The binder covers a mostly helical surface of a CopG-family ribbon-helix-helix protein from Alphaproteobacteria. The patch mixes charged and hydrophobic side chains and takes in a short loop between helices.

Target sequence: MTSSRDSKNLGGRPATGKGTPVMVRLQPDQLAALDAWIARESDSLSRPAAIRAILDQVFSQTRP

Starting antibody Fv: VH: QVKLVQSGAEVKKPGASVKVSCKASGYEFEIATYAWVRQAPGQGLEWIGEILIKYESINYAQKFQGRATMTADTSTSTVYMELSSLRSEDTAVYYCARRLPLLPSFLVWGQGTTVTVSS VL: DIQMTQSPSSLSASVGDRVTITCQASQDISKYLNWYQQKPGKAPKLLIYYANKLQSGVPSRFSGSGSGTDYTFTISSLQPEDIATYYCQQFNRKPRTFGGGTKVEIK

All structures and outcomes here are computed, and none is measured. H: and L: mark the antibody's heavy and light chains, each numbered sequentially, while residues without a prefix are the target's. Each mutant is built on the best design so far, the reference, and compared with it.

## Mutant 1

Q: What does L:F91Y do in CDR-L3?

A: It is predicted to leave binding about the same. Either ring only grazes Arg40 and Glu41, and the added hydroxyl finds no steady target partner.

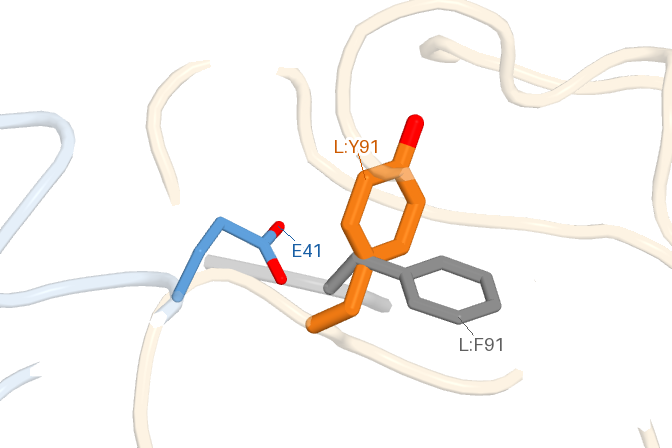
L:F91Y near Glu41, with the old side chain gray, the new one orange and target residues blue. The close-ups each come from a single predicted structure, whose polar contacts are dashed; the text follows the consensus of the predictions, so the two can differ.

## Mutant 2

Q: How does H:Y27L/H:L102F/H:F106N/L:N92E fare?

A: It is predicted to bind worse, and its placement is uncertain. Only H:Leu102, in CDR-H3, had substantial contacts, lying against Trp37, Ile54 and Gln57. A ring may fit poorly there, but four simultaneous swaps obscure the cause.

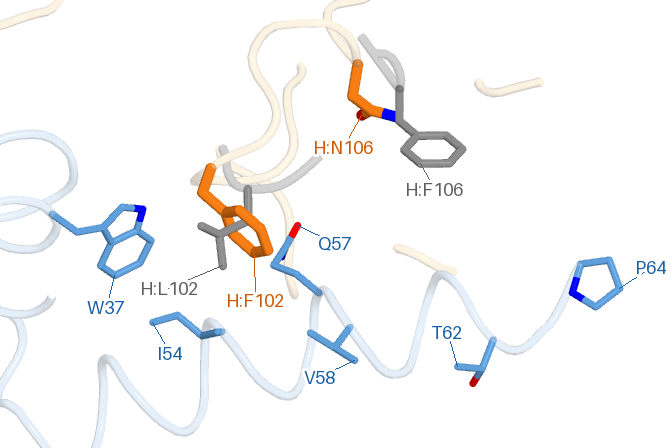
H:L102F/H:F106N with Trp37, Ile54, Gln57 and Val58.

## Mutant 3

Q: What follows from H:S57F/H:L100R/H:L103R/L:Y32S?

A: These swaps are predicted to weaken binding greatly, and no reliable pose emerges. They replace H:Leu100, which rests on Gln57, and L:Tyr32, which packs against and hydrogen-bonds to Arg40. Either loss could matter, as could the new bulk and charge.

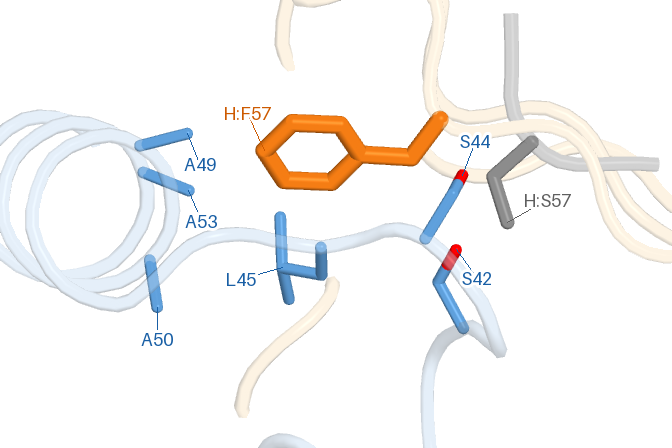
H:S57F beside Ser42, Ser44 and Leu45.

## Mutant 4

Q: What about H:L100N alone, in CDR-H3?

A: This swap is predicted to strengthen binding, and the mutant becomes the reference. Leucine only packs against Gln57, whereas asparagine also hydrogen-bonds to it, amide suiting amide. The pose shifts, adding hydrogen bonds from H:Ile31, H:Thr33 and H:Tyr55 while losing others from H:Leu102 and L:Lys94, so the benefit may extend beyond one bond.

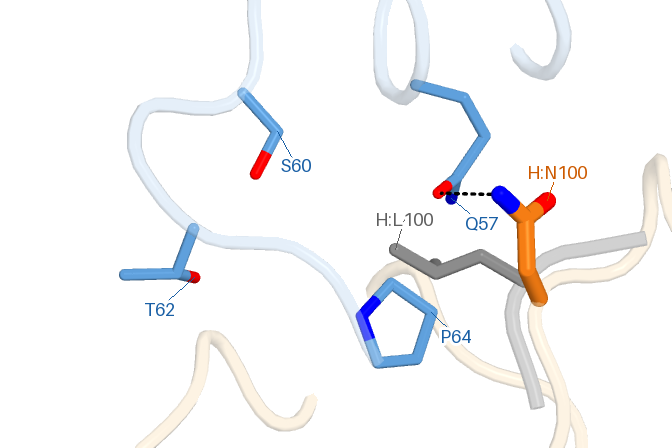
H:L100N with Gln57 and Ser60.

## Mutant 5

Q: How does CDR-H1 take H:T33W?

A: The mutant is predicted to bind worse. Tryptophan keeps threonine's hydrogen bond to Glu41 and adds packing on Glu41 and Ser42. However, the pose moves and H:Leu102 leaves Trp37, so the ring's local gains may carry a cost elsewhere.

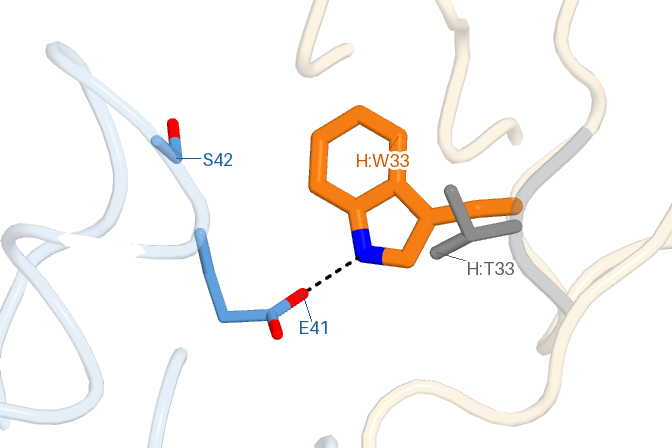
H:T33W beside Glu41 and Ser42.

## Mutant 6

Q: What happens with H:S57R in CDR-H2?

A: It is predicted to diminish binding sharply. Serine hydrogen-bonds to Ser42, while arginine bonds to Ser44 and lies across Ser42, Ser44 and Leu45. The salt bridge from L:Lys94 to Asp43 disappears, suggesting that a long, charged side chain disturbs the fit along this loop.

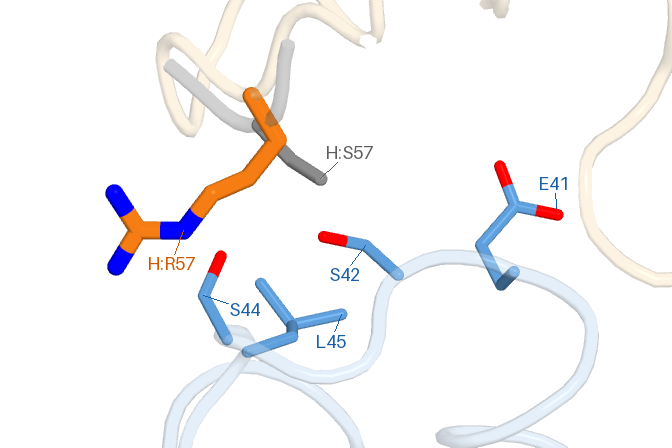
H:S57R against Ser42, Ser44 and Leu45.

## Mutant 7

Q: Where does H:L52V/H:Y55T/L:Y32D/L:N92W lead?

A: It is predicted to bind far worse, with no dependable placement. Two well-connected tyrosines go at once: L:Tyr32 on Arg40, and H:Tyr55 on Leu45, Ala49, Arg52, Ala53 and Asp56. Their loss is a plausible cause, though neither is tested alone here.

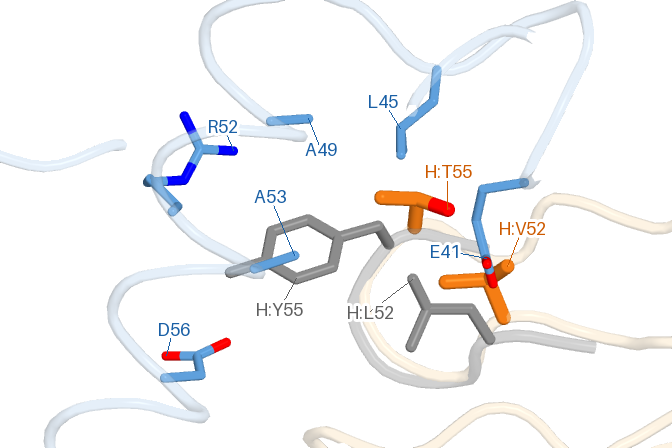
H:L52V/H:Y55T laid onto the reference pose, with Glu41, Leu45, Ala53 and Asp56.

## Mutant 8

Q: And H:N59S, in CDR-H2?

A: Predicted binding hardly changes. Asparagine only brushes Glu41, Ser42 and Asp43, and the shorter serine makes no lasting contact. L:Lys94 loses its hydrogen bond to the Ala39 backbone without evident cost.

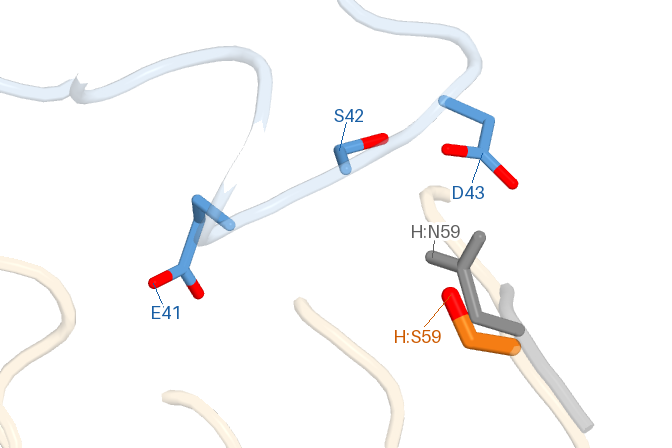
H:N59S near Glu41, Ser42 and Asp43.

## Mutant 9

Q: What comes of H:P101V in CDR-H3?

A: The mutant is predicted to bind about as well as the reference, which stays. Valine keeps proline's backbone hydrogen bond to Trp37 and its contact with Gln57, adding packing on Trp37 and Glu41. This may be offset as H:Leu102 leaves Trp37 and two hydrogen bonds to Gln57 disappear.

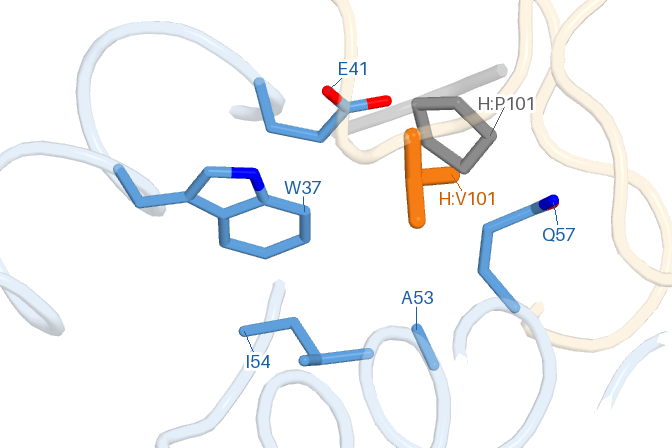
H:P101V among Trp37, Glu41 and Gln57.

## Mutant 10

Q: How does H:T33R/H:S57L/L:F91N/L:N92V compare?

A: The combination is predicted to weaken binding markedly. H:Arg33 bonds to Ser42 and the Glu41 backbone, but H:Leu57 trades serine's hydrogen bond to Ser42 for packing. The pose shifts, costing H:Tyr55 some contacts and H:Asn100 its bond to Gln57. Enlarging position H:57 may contribute, though nothing isolates it.

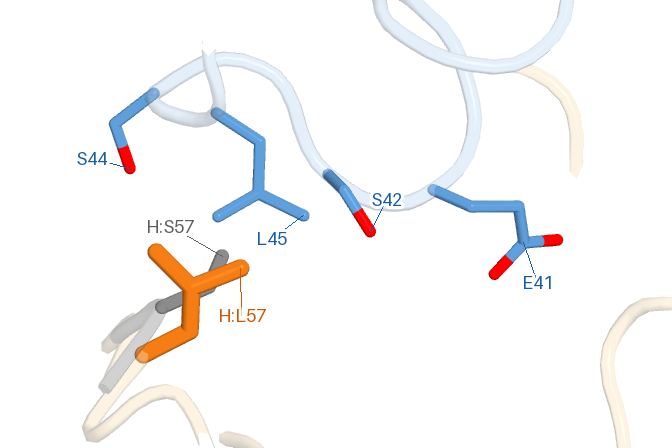
H:S57L with Ser42, Ser44 and Leu45.

## Mutant 11

Q: What is the effect of H:Y55K in CDR-H2?

A: It is predicted to bind much worse, and the pose becomes unreliable. Tyrosine packs on Leu45, Ala49, Arg52 and Ala53, and hydrogen-bonds to Asp56 and the backbones of Arg52 and Ala53. Lysine could in principle pair with Asp56, but probably cannot replace that broad ring.

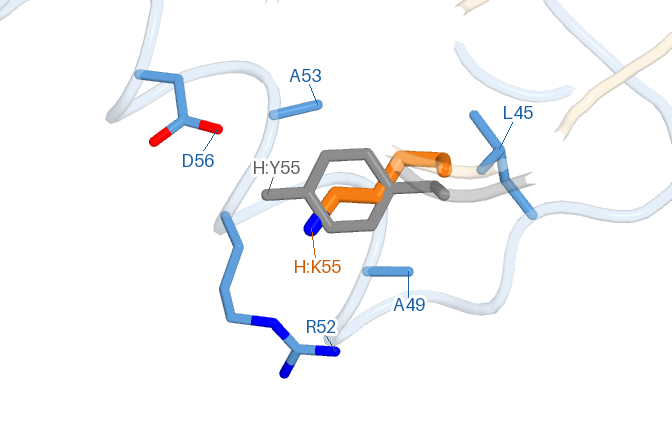
H:Y55K with Leu45, Ala49, Arg52, Ala53 and Asp56.

## Mutant 12

Q: What does L:Y32F change in CDR-L1?

A: Binding is predicted to hold steady. Phenylalanine loses the hydrogen bond to Arg40 but still packs against it. Aromatic rings pair well with arginine, and the hydroxyl appears dispensable.

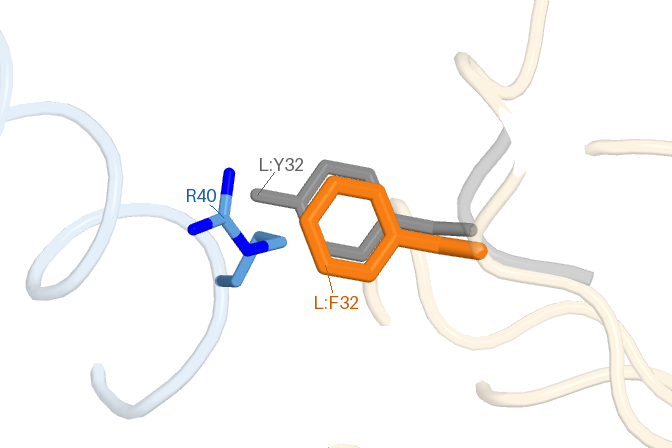
L:Y32F against Arg40.

## Mutant 13

Q: What results from H:Y27R/H:T33S/H:Y55A/L:F91L?

A: These swaps are predicted to diminish binding. H:Ala55 retains only a faint contact with Leu45, H:Ser33 loses the bond to Glu41, and H:Arg27 brings positive charge near Arg63. Any of these could hurt. In the shifted pose L:Arg96 gains a salt bridge to Glu41, perhaps softening the loss.

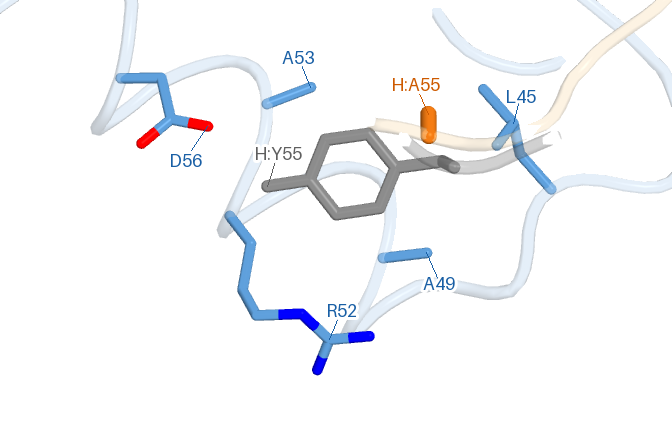
H:Y55A with Leu45, Ala49, Arg52, Ala53 and Asp56.

## Mutant 14

Q: How does H:Y55T do by itself?

A: It is predicted to weaken binding severely. Of tyrosine's contacts, threonine keeps only the packing on Leu45, and neighboring H:Lys54 stops packing on Asp56. A hydroxyl on a short side chain apparently cannot substitute for the ring's reach and surface.

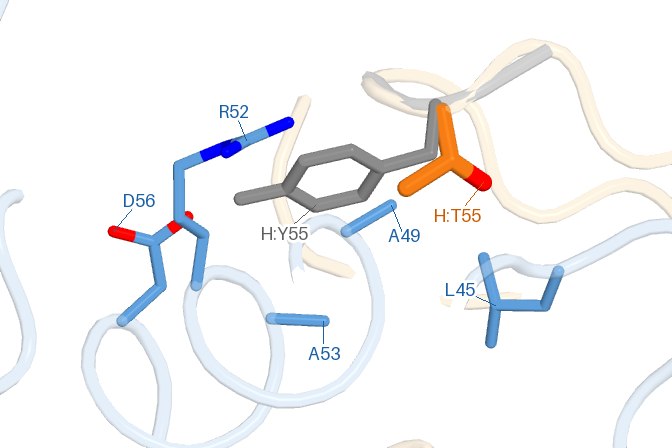
H:Y55T with Leu45, Ala53 and Asp56.

## Mutant 15

Q: What happens under H:K54R/H:P101S/H:L102Y/L:Y32I?

A: The mutant is predicted to bind far worse and cannot be placed with confidence. All four original residues touch the target: H:Lys54 forms a salt bridge with Asp56, H:Pro101 and H:Leu102 engage Trp37 and Gln57, and L:Tyr32 covers Arg40. Their separate contributions cannot be untangled.

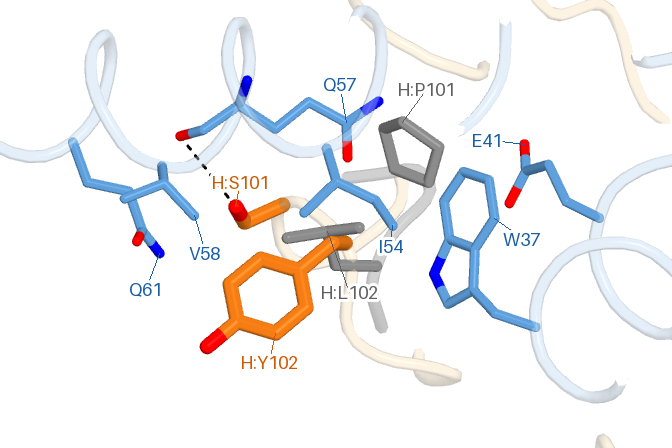
H:P101S/H:L102Y with Trp37, Ile54 and Gln57.

## Mutant 16

Q: What does H:R99Y/H:N100L/L:F91L/L:K94A bring?

A: It is predicted to diminish binding. Two salt bridges vanish, H:Arg99 to Glu41 and L:Lys94 to Asp43, along with the H:Asn100 hydrogen bond to Gln57. The shifted pose pairs H:Glu28 with Arg63, but that seems too little to offset removing positive charges from the acidic stretch.

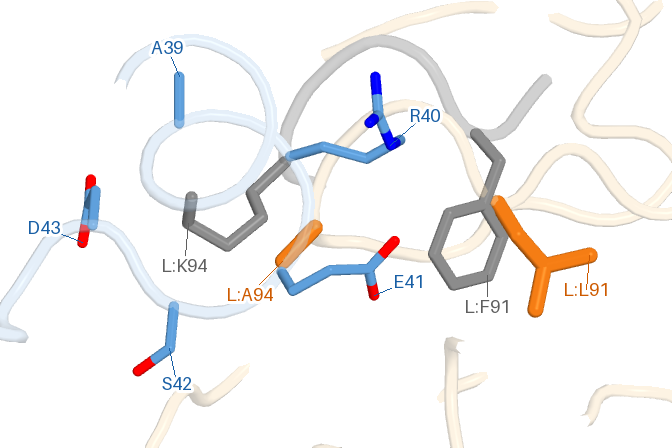
L:F91L/L:K94A near Arg40, Glu41 and Asp43.

## Mutant 17

Q: How does H:E28L/H:T33W/H:P101V/H:S105A turn out?

A: It is predicted to boost binding and becomes the reference. H:Leu28 packs on Ser60, which glutamate only skimmed. H:Trp33 adds packing on Glu41 and Ser42, H:Val101 adds packing on Trp37, and position H:105 still makes no steady contact. H:Ser57 and H:Asn59 gain hydrogen bonds along the stretch from Glu41 to Ser44, though two bonds to Gln57 go, including that of H:Asn100. Alone, H:T33W is predicted to hurt and H:P101V to be neutral, so context seems to matter and no single swap earns the credit.

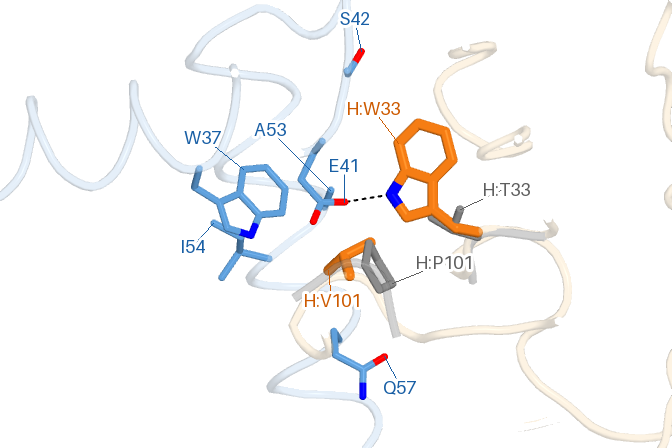
H:T33W/H:P101V with Trp37, Glu41, Ser42 and Gln57.

## What the target wants

The best design is mutant 17, carrying H:E28L/H:T33W/H:N100L/H:P101V/H:S105A relative to nothing but the swaps kept above, with one reading to note: position H:100 holds asparagine, from H:L100N. It is predicted to bind far better than the start, with moderate confidence in its interface.

Final sequence: VH: QVKLVQSGAEVKKPGASVKVSCKASGYLFEIAWYAWVRQAPGQGLEWIGEILIKYESINYAQKFQGRATMTADTSTSTVYMELSSLRSEDTAVYYCARRNVLLPAFLVWGQGTTVTVSS VL: DIQMTQSPSSLSASVGDRVTITCQASQDISKYLNWYQQKPGKAPKLLIYYANKLQSGVPSRFSGSGSGTDYTFTISSLQPEDIATYYCQQFNRKPRTFGGGTKVEIK

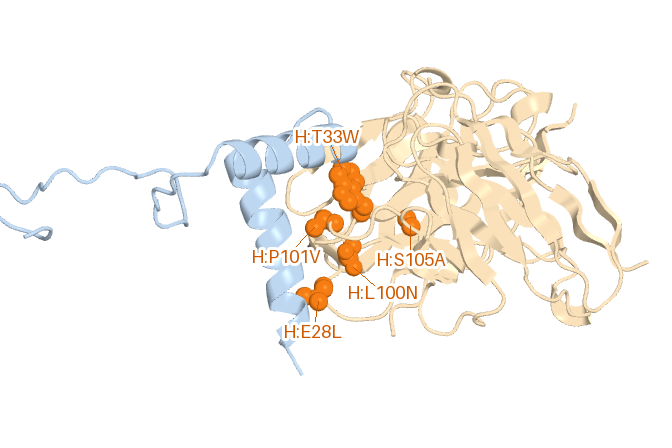
The final complex, with the target pale blue, the binder pale orange and side chains that differ from the start as orange spheres.

The predictions most clearly favor tyrosine at H:55, spanning Leu45, Ala49, Arg52 and Ala53 and bonding to Asp56. They also favor a small, polar serine at H:57 beside the target's loop, and asparagine over leucine at H:100 against Gln57. At L:32, either tyrosine or phenylalanine serves against Arg40.

With less direct evidence, they favor positive charges at H:54, H:99 and L:94, facing Asp56, Glu41 and Asp43 respectively, and compact hydrophobic side chains at H:101 and H:102 near Trp37, Ile54 and Gln57. Tryptophan at H:33 is favored only alongside its companion swaps, which include leucine at H:28 on Ser60.

The predictions argue against short or charged replacements at H:55, large side chains at H:57, and replacing several established contacts at once.